# Fitting an antibody to a polar site on a YdhG-like protein

A surface rich in charged and polar side chains is already well served by water. A binder has to replace the hydrogen bonds it displaces, accommodate the charges and cover what nonpolar surface it can reach. That is the problem at this site on a bacterial YdhG-like domain-containing protein, where helices and loops mix acids, lysines, glutamines and serines with a few hydrophobic residues.

Target sequence: MNSLNPEVTIFLDSLNHPLRFEIQLLREIILGSSKGLNENIKWNGPNYTFQDADRITMKIQPPKQIQLIFHRGAKKLEQPKQKLIQTDSKLLVWKENDRAIAGFKNMEDIKAAQEELKEIVIKWIEQSSE

The binder is an antibody Fv, starting from these sequences: VH: QVQLQESGPGLVKPSETLSLTCTVSGFSISKESWHWVRQAPGKGLEWLGVIRRSGSTKYNTPFTSRLTISVDTSKNQFSLKLSSVTAADTAVYYCARGNAITLGHWGQGTLVTVSS VL: EIVLTQSPDFQSVTPKEKVTITCRASQSKRVMIHWYQQKPDQSPKLLIKHADLLESGIPSRFSGSGSGTDFTLTINSLEAEDAATYYCQQFNGGRFTFGQGTKLEIK

Predicted complex (target, then binder):
Amino acid sequence: MNSLNPEVTIFLDSLNHPLRFEIQLLREIILGSSKGLNENIKWNGPNYTFQDADRITMKIQPPKQIQLIFHRGAKKLEQPKQKLIQTDSKLLVWKENDRAIAGFKNMEDIKAAQEELKEIVIKWIEQSSE
Amino acid sequence: QVQLQESGPGLVKPSETLSLTCTVSGFSISKESWHWVRQAPGKGLEWLGVIRRSGSTKYNTPFTSRLTISVDTSKNQFSLKLSSVTAADTAVYYCARGNAITLGHWGQGTLVTVSS
Amino acid sequence: EIVLTQSPDFQSVTPKEKVTITCRASQSKRVMIHWYQQKPDQSPKLLIKHADLLESGIPSRFSGSGSGTDFTLTINSLEAEDAATYYCQQFNGGRFTFGQGTKLEIK
Repeated sequence: MNSLNPEVTIFLDSLNHPLRFEIQLLREIILGSSKGLNENIKWNGPNYTFQDADRITMKIQPPKQIQLIFHRGAKKLEQPKQKLIQTDSKLLVWKENDRAIAGFKNMEDIKAAQEELKEIVIKWIEQSSE
Repeated sequence: QVQLQESGPGLVKPSETLSLTCTVSGFSISKESWHWVRQAPGKGLEWLGVIRRSGSTKYNTPFTSRLTISVDTSKNQFSLKLSSVTAADTAVYYCARGNAITLGHWGQGTLVTVSS
Repeated sequence: EIVLTQSPDFQSVTPKEKVTITCRASQSKRVMIHWYQQKPDQSPKLLIKHADLLESGIPSRFSGSGSGTDFTLTINSLEAEDAATYYCQQFNGGRFTFGQGTKLEIK
């Protein structure tokens, strides 16, 4: 069981963000996907690590949507020959073979995508570790 | 459906090189990581090493000087070479498909005996 | 380097009993445990990943739990076909490590 990081909760509560409940559900979905995930603050938002490597960052500004950025950290790595995960999901907009974005504007979008997002999160951390 | 099949000699002389091939069907070898694991008779599982999608390899510490794992994408195969074998290298050798953290598909295993 | 120690090494069990197998990691930092079953004369099979995620096709009587250094595999109502050797496994620093195994036999 992964706990929400209290420091991230305090940070989010201080923002008065219009999508605060959406952010909360996304935090729970991400952390609930694998007990190996941990949460901190990076890049002005919630950030998720697996074995100390940055893997998913939540972009919460500007406040009209929430974006999950799937990546392999700040250091530029050699690009994989193919997209890092293979999925039929339309949630991901790919920027590079190792960088993709999922956007959510409301609670209904998140609830509809919950199981699909969990699968993506698990695949991402499994395929991005080396 | 992914299938893995080990092949190679079942008997190897001491000091020689143990050479095995894993043939992969139902999945492109270029898309995931590929592992070798062995199990001496009556003993537990021992991870030997991996070749990753990038082509990079990682070997378990006791084997770094003796082990080579390679891939042949044209045949959809990957291989193990273990040099300078002794009787301690007698084991069932498994190939396995994994992502970076777990081994989800395993071959049936092949016994290799190191004996004069 | 992370060493995984399982307990017990061997257990004689009765059908329908609850069985618990433990796996202890030599250090707690960033360890995540996965479980495999190996029936006699068969290849290992992944049962549980990420400590508690049951693989597709694995019966619900199997469950996993734990965090830090201590992890458990539980069989809630043992069946005769569960007689096997069970291994925990972790990944860290590019390396895979298995526990020494726990053999379950039917009484």

All structures and binding outcomes here come from computation, and none has been measured. Residues are numbered sequentially along each chain, without an antibody numbering scheme. Binder residues are marked heavy-chain or light-chain, and all others belong to the target. Each round compares one swap with the parent, the best design up to that point.

## The light-chain CDR-L2 and CDR-L1 loops

What does light-chain His50→Lys do in CDR-L2? Predicted affinity is far lower, and the parent stays. The histidine hydrogen-bonds to the target's Ser34 and Glu126 while resting against Ser34 and Ile125. Lysine might seem a natural partner for a glutamate, but the variant cannot be placed reliably on the target, so its contacts are unknown. A flexible chain ending in an amine is probably a poor substitute for a compact ring that can bridge separate partners.

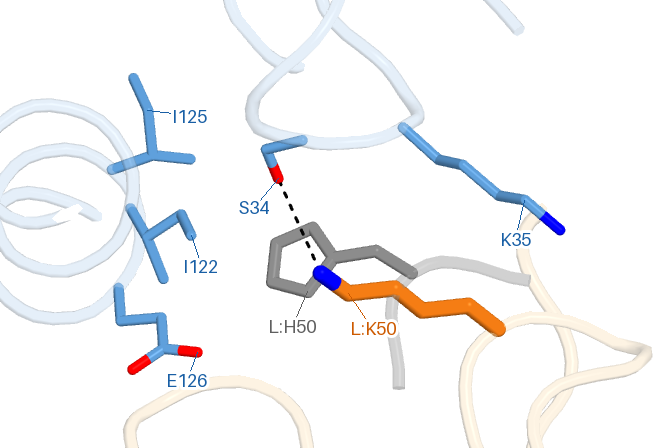
Light-chain His50→Lys is shown near Ser34, Ile125 and Glu126, with the old side chain gray, the new one orange and target residues blue. Each close-up shows one of several predicted models, with close polar atoms joined by dashes; only those that persist from model to model count as bonds in the text.

How does light-chain Arg30→Gly fare in CDR-L1? Predicted binding is improved, and this variant becomes the parent. The arginine lies along Gln51 and Asp52 in a target loop, forms a salt bridge with Asp52 and hydrogen-bonds to Gln51 through its backbone. Glycine keeps only the backbone bond, so the contacts do not explain the gain. Possibly an exposed salt bridge repays little of the cost of holding a long side chain still, or glycine lets the loop relax.

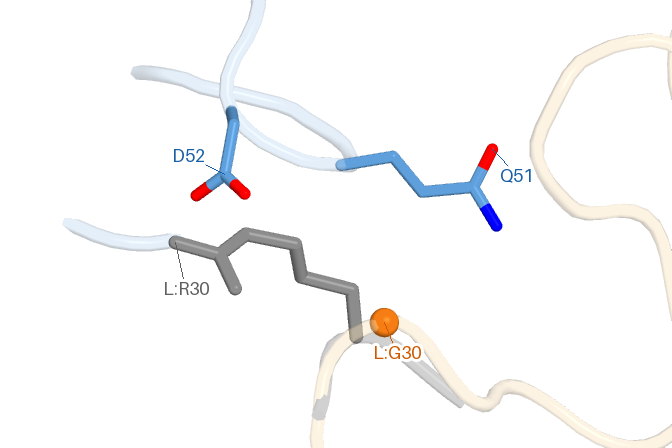
Light-chain Arg30→Gly is shown with the target's Gln51 and Asp52.

## Around the target helix bearing Glu126 and Gln127

What follows from heavy-chain Arg53→His in CDR-H2? The calculation disfavors it, and it is dropped. In this parent the arginine only grazes Leu84 and Gln127, whereas the histidine brushes Pro80 instead. Elsewhere, light-chain Lys29 comes to rest against Asp52. The shorter, mostly neutral ring may lack the reach or charge that suits this position, though such faint contacts are thin evidence.

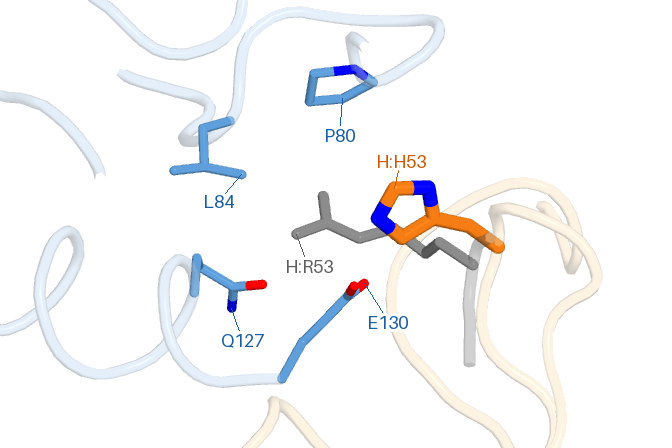
Heavy-chain Arg53→His appears among Pro80, Leu84, Gln127 and Glu130.

How does the design respond to light-chain His50→Leu? The predicted effect is strongly negative, so histidine stays. Leucine preserves the packing against Phe50 and Ile125 seen in this parent, but it cannot hydrogen-bond to Ser34 or Glu126. Heavy-chain Asn99 also loses its bond to Glu126, and added packing by light-chain Lys29, light-chain Met32 and light-chain Phe91 does not compensate. A likely cost is that the glutamate is left in the interface with too few polar partners.

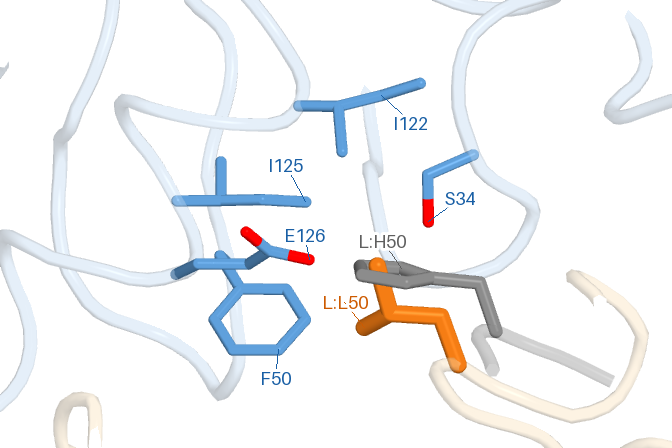
Light-chain His50→Leu is drawn with the target's Ser34, Phe50, Ile125 and Glu126.

What happens with heavy-chain Asn99→Leu in CDR-H3? Predicted binding is sharply reduced, and the swap is not kept. The asparagine sits against Glu126 and hydrogen-bonds to it. Leucine is similar in shape but has no amide, and the calculation finds no trustworthy arrangement of the resulting complex. This parent may depend on the polar contact to seat the loop.

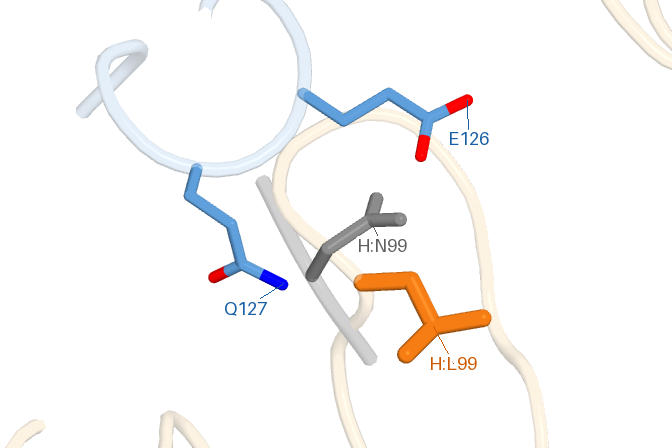
Heavy-chain Asn99→Leu is laid onto the parent's pose beside Glu126 and Gln127.

And heavy-chain Ala100→Gly, one position along? Predicted affinity is higher, and the swap is carried forward. Alanine makes a backbone-to-backbone hydrogen bond with Glu126 and leans on Ser129, while glycine only skims those residues. The gains appear nearby: the backbone of heavy-chain Asn99 bonds to Gln127, light-chain His50 settles against Glu126, and light-chain Phe91 meets Ser129. Removing the methyl group seems to give the loop room or flexibility that helps its neighbors fit.

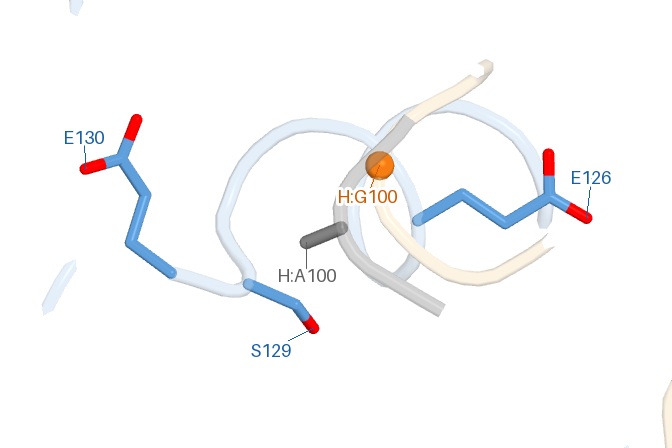
Heavy-chain Ala100→Gly is shown next to Glu126, Ser129 and Glu130.

## The light-chain CDR-L3 and CDR-L2 loops

Where does light-chain Asn92→Asp in CDR-L3 lead? It is computed to be highly unfavorable, and the parent stands. The asparagine makes only glancing contact with Gln51, and the variant has no dependable pose to inspect. Since the shape hardly changes, the new negative charge is a reasonable suspect, particularly as Gln51 adjoins the acidic Asp52. The contacts alone cannot account for so large an effect.

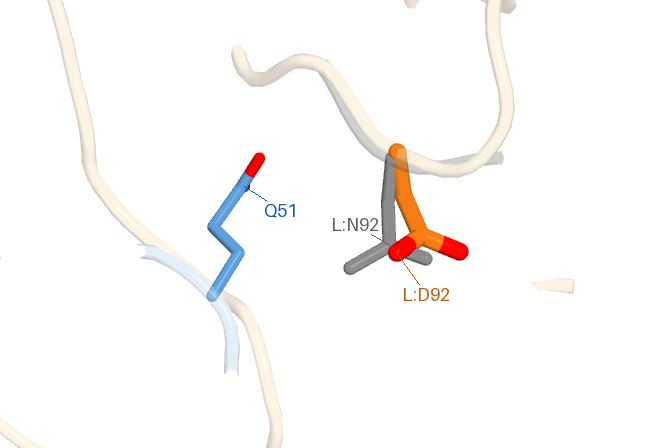
Light-chain Asn92→Asp is superimposed on the parent's pose near Gln51.

What does light-chain His50→Leu do now that the parent carries heavy-chain Gly100? Predicted affinity is again far lower, and the swap is discarded. Leucine still touches Phe50 and Ile125 but gives up Ser34 and Glu126, and heavy-chain Asn99 again loses its bond to Glu126. Heavy-chain Arg53 gains a bond to Gln127 and light-chain Lys49 presses against Glu126, without making up the loss. In either parent, nonpolar packing appears unable to replace the histidine's polar bridge.

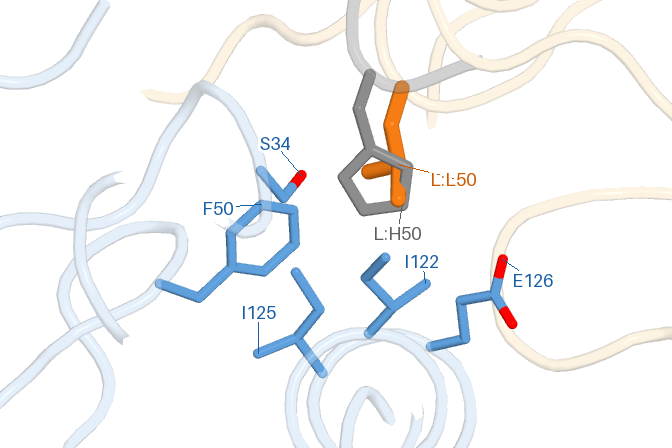
Light-chain His50→Leu is seen amid the target's Ser34, Phe50, Ile122, Ile125 and Glu126.

What is the effect of light-chain Gly94→Arg in CDR-L3? Predicted binding is essentially unchanged, so glycine remains. Neither residue holds a lasting contact with the target. Elsewhere, heavy-chain Arg53 bonds to Gln127 and the backbone of light-chain Gly30 bonds to Asp52, while light-chain Phe91 leaves Ser129. The large new side chain is probably accommodated in solvent.

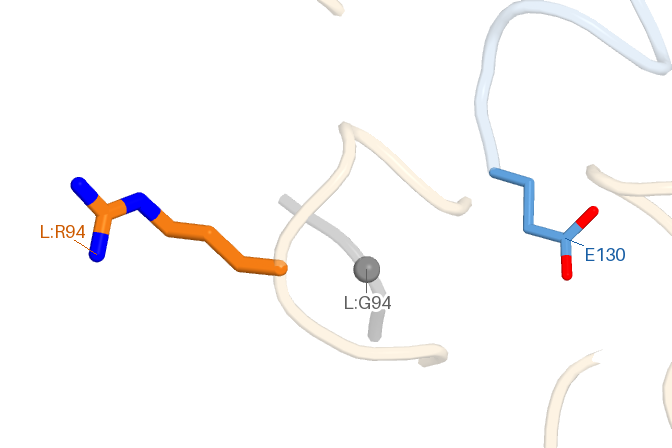
Light-chain Gly94→Arg is drawn with the target's Glu130.

## The heavy-chain loops facing Gln127 and Gln82

How does heavy-chain Asn99→Leu fare in the present parent? This time the predicted effect is about neutral, and the parent is retained. Leucine loses the hydrogen bond to Glu126 but keeps the backbone bond to Gln127, which needs no polar side chain. The earlier parent, where this swap is so damaging, differs only in having heavy-chain Ala100. The backbone bond that arrives with glycine may therefore make the amide dispensable, a reminder that a swap's cost can depend on its neighbors.

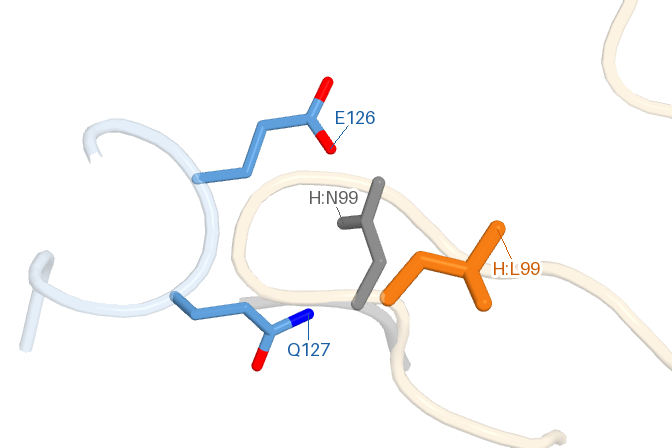
Heavy-chain Asn99→Leu appears alongside Glu126 and Gln127.

What comes of heavy-chain Arg53→Lys? Predicted affinity is about the same, and arginine stays. Here the arginine hydrogen-bonds to the backbone of Leu84, whereas lysine bonds to Gln127. Taken with the histidine result, this suggests that a long, positively charged donor suits the position, with some freedom in its partner.

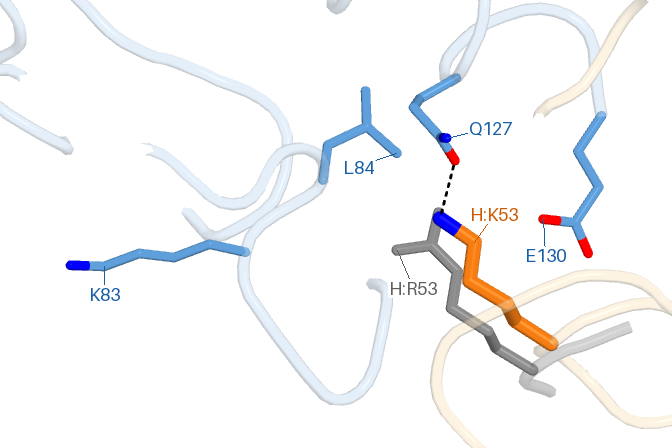
Heavy-chain Arg53→Lys is shown among Lys83, Leu84, Gln127 and Glu130.

How about heavy-chain Lys31→Asn in CDR-H1? The calculation has no clear preference, and the swap is not adopted. A faint contact between lysine and Gln82 becomes a hydrogen bond from asparagine. Heavy-chain Glu32 and heavy-chain Arg53 also gain bonds to Gln127, while light-chain His50 loses its packing against Glu126. New hydrogen bonds may yield little when they merely replace bonds to water.

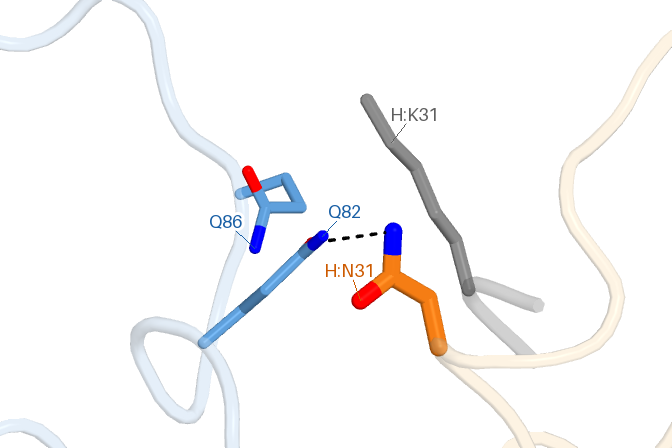
Heavy-chain Lys31→Asn is pictured with Gln82 and Gln86.

## CDR-L1 beside the target's Lys35 loop

What does light-chain Met32→Leu bring? The predicted effect is positive, and the variant becomes the parent. Methionine rests against Lys35 alone, while leucine also reaches Gly36 and Phe50. Light-chain Ala51 gains contact with Lys35, and light-chain His50 gives up its packing against the target's Phe50. The branched, less flexible leucine plausibly fits this patch more snugly and sacrifices less freedom on binding.

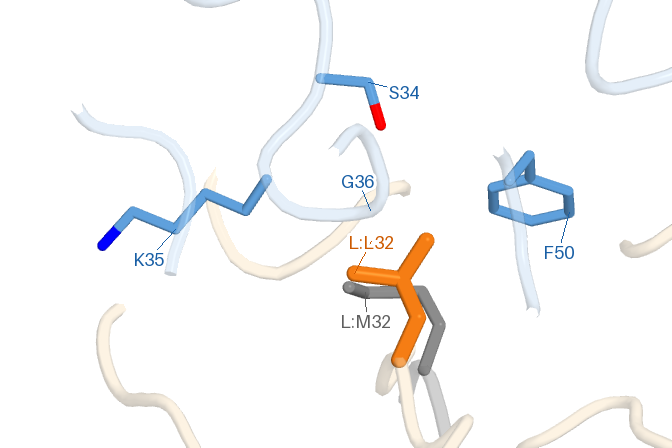
Light-chain Met32→Leu is shown against the target's Ser34, Lys35, Gly36 and Phe50.

## The heavy-chain CDR-H3 and CDR-H1 loops

How does heavy-chain Gly100→Thr compare with the parent? Predicted binding is reduced, so glycine is kept. Where glycine has only a light touch on Glu126, threonine restores the backbone-to-backbone bond with it, also hydrogen-bonds to the backbones of Glu126 and Ser129, and lies against Ser129. However, heavy-chain Asn99 loses its backbone bond to Gln127. That bond is also missing with alanine, which suggests that a side chain here makes local contacts at the expense of the loop's overall fit.

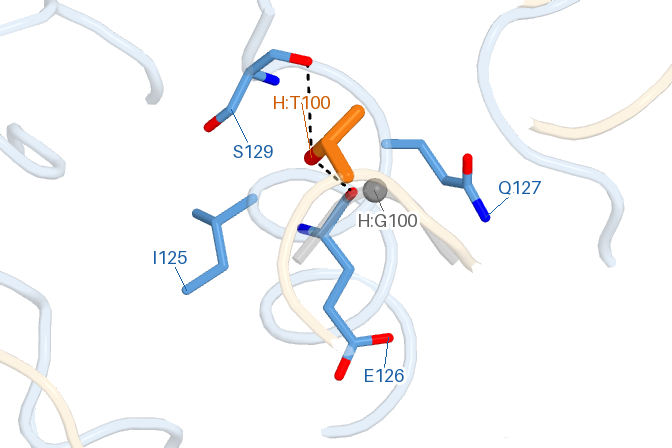
Heavy-chain Gly100→Thr is drawn beside Ile125, Glu126, Gln127 and Ser129.

What results from heavy-chain Lys31→Gly? Predicted affinity holds roughly level, and the parent is unchanged. The lysine lies against Gln82 in this parent, while glycine makes no persistent contact. Heavy-chain Asn99 also loses its bond and packing with Glu126. The outcome fits the view that neither lysine here nor that asparagine's amide contributes much in this setting.

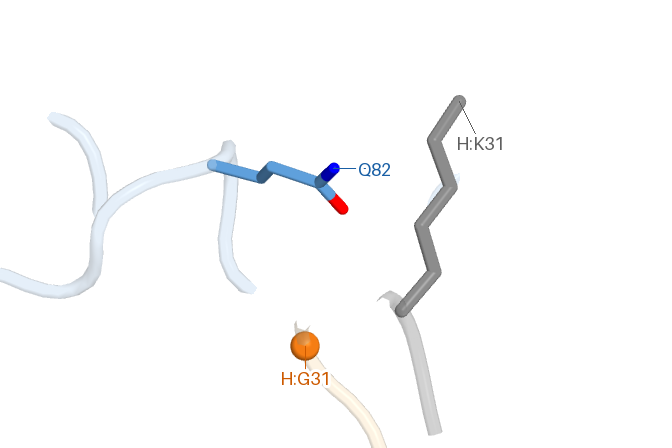
Heavy-chain Lys31→Gly is shown with the target's Gln82.

## The whole interface

The best design in the series combines light-chain Arg30→Gly + heavy-chain Ala100→Gly + light-chain Met32→Leu. Its predicted affinity is far higher than that of the start, and its interface is modelled with confidence.

Its sequences are: VH: QVQLQESGPGLVKPSETLSLTCTVSGFSISKESWHWVRQAPGKGLEWLGVIRRSGSTKYNTPFTSRLTISVDTSKNQFSLKLSSVTAADTAVYYCARGNGITLGHWGQGTLVTVSS VL: EIVLTQSPDFQSVTPKEKVTITCRASQSKGVLIHWYQQKPDQSPKLLIKHADLLESGIPSRFSGSGSGTDFTLTINSLEAEDAATYYCQQFNGGRFTFGQGTKLEIK

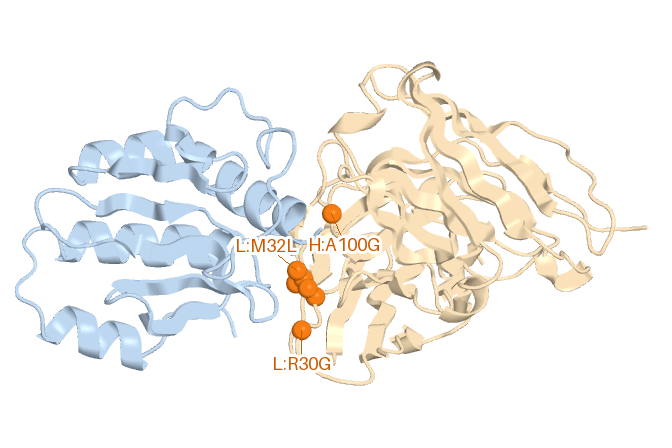
The whole final complex is shown with the target pale blue, the binder pale orange and the side chains that differ from the start as orange spheres.

The predictions favor a binder that surrounds the target's Glu126 with polar partners. The clearest preference is for light-chain His50, which bridges Ser34 and Glu126 while covering Ile125. Light-chain Lys49 adds a salt bridge to Glu126, light-chain Asp52 pairs with Lys35, heavy-chain Ile101 covers Phe50, and light-chain Leu53 covers Ile122, although no swap tests these positions.

Around that center, the calculation prefers leucine at light-chain position 32, glycine at light-chain position 30 and heavy-chain position 100, and a long cationic side chain at heavy-chain position 53. Asparagine is the safer choice at heavy-chain position 99, where leucine is tolerated only in the parent with the adjacent glycine. Heavy-chain position 31 and light-chain position 94 are indifferent to the swaps tried.

The predictions argue against lysine or leucine at light-chain position 50, aspartate at light-chain position 92 and histidine at heavy-chain position 53. They also disfavor alanine or threonine at heavy-chain position 100, even though each makes closer contact with the target than glycine does.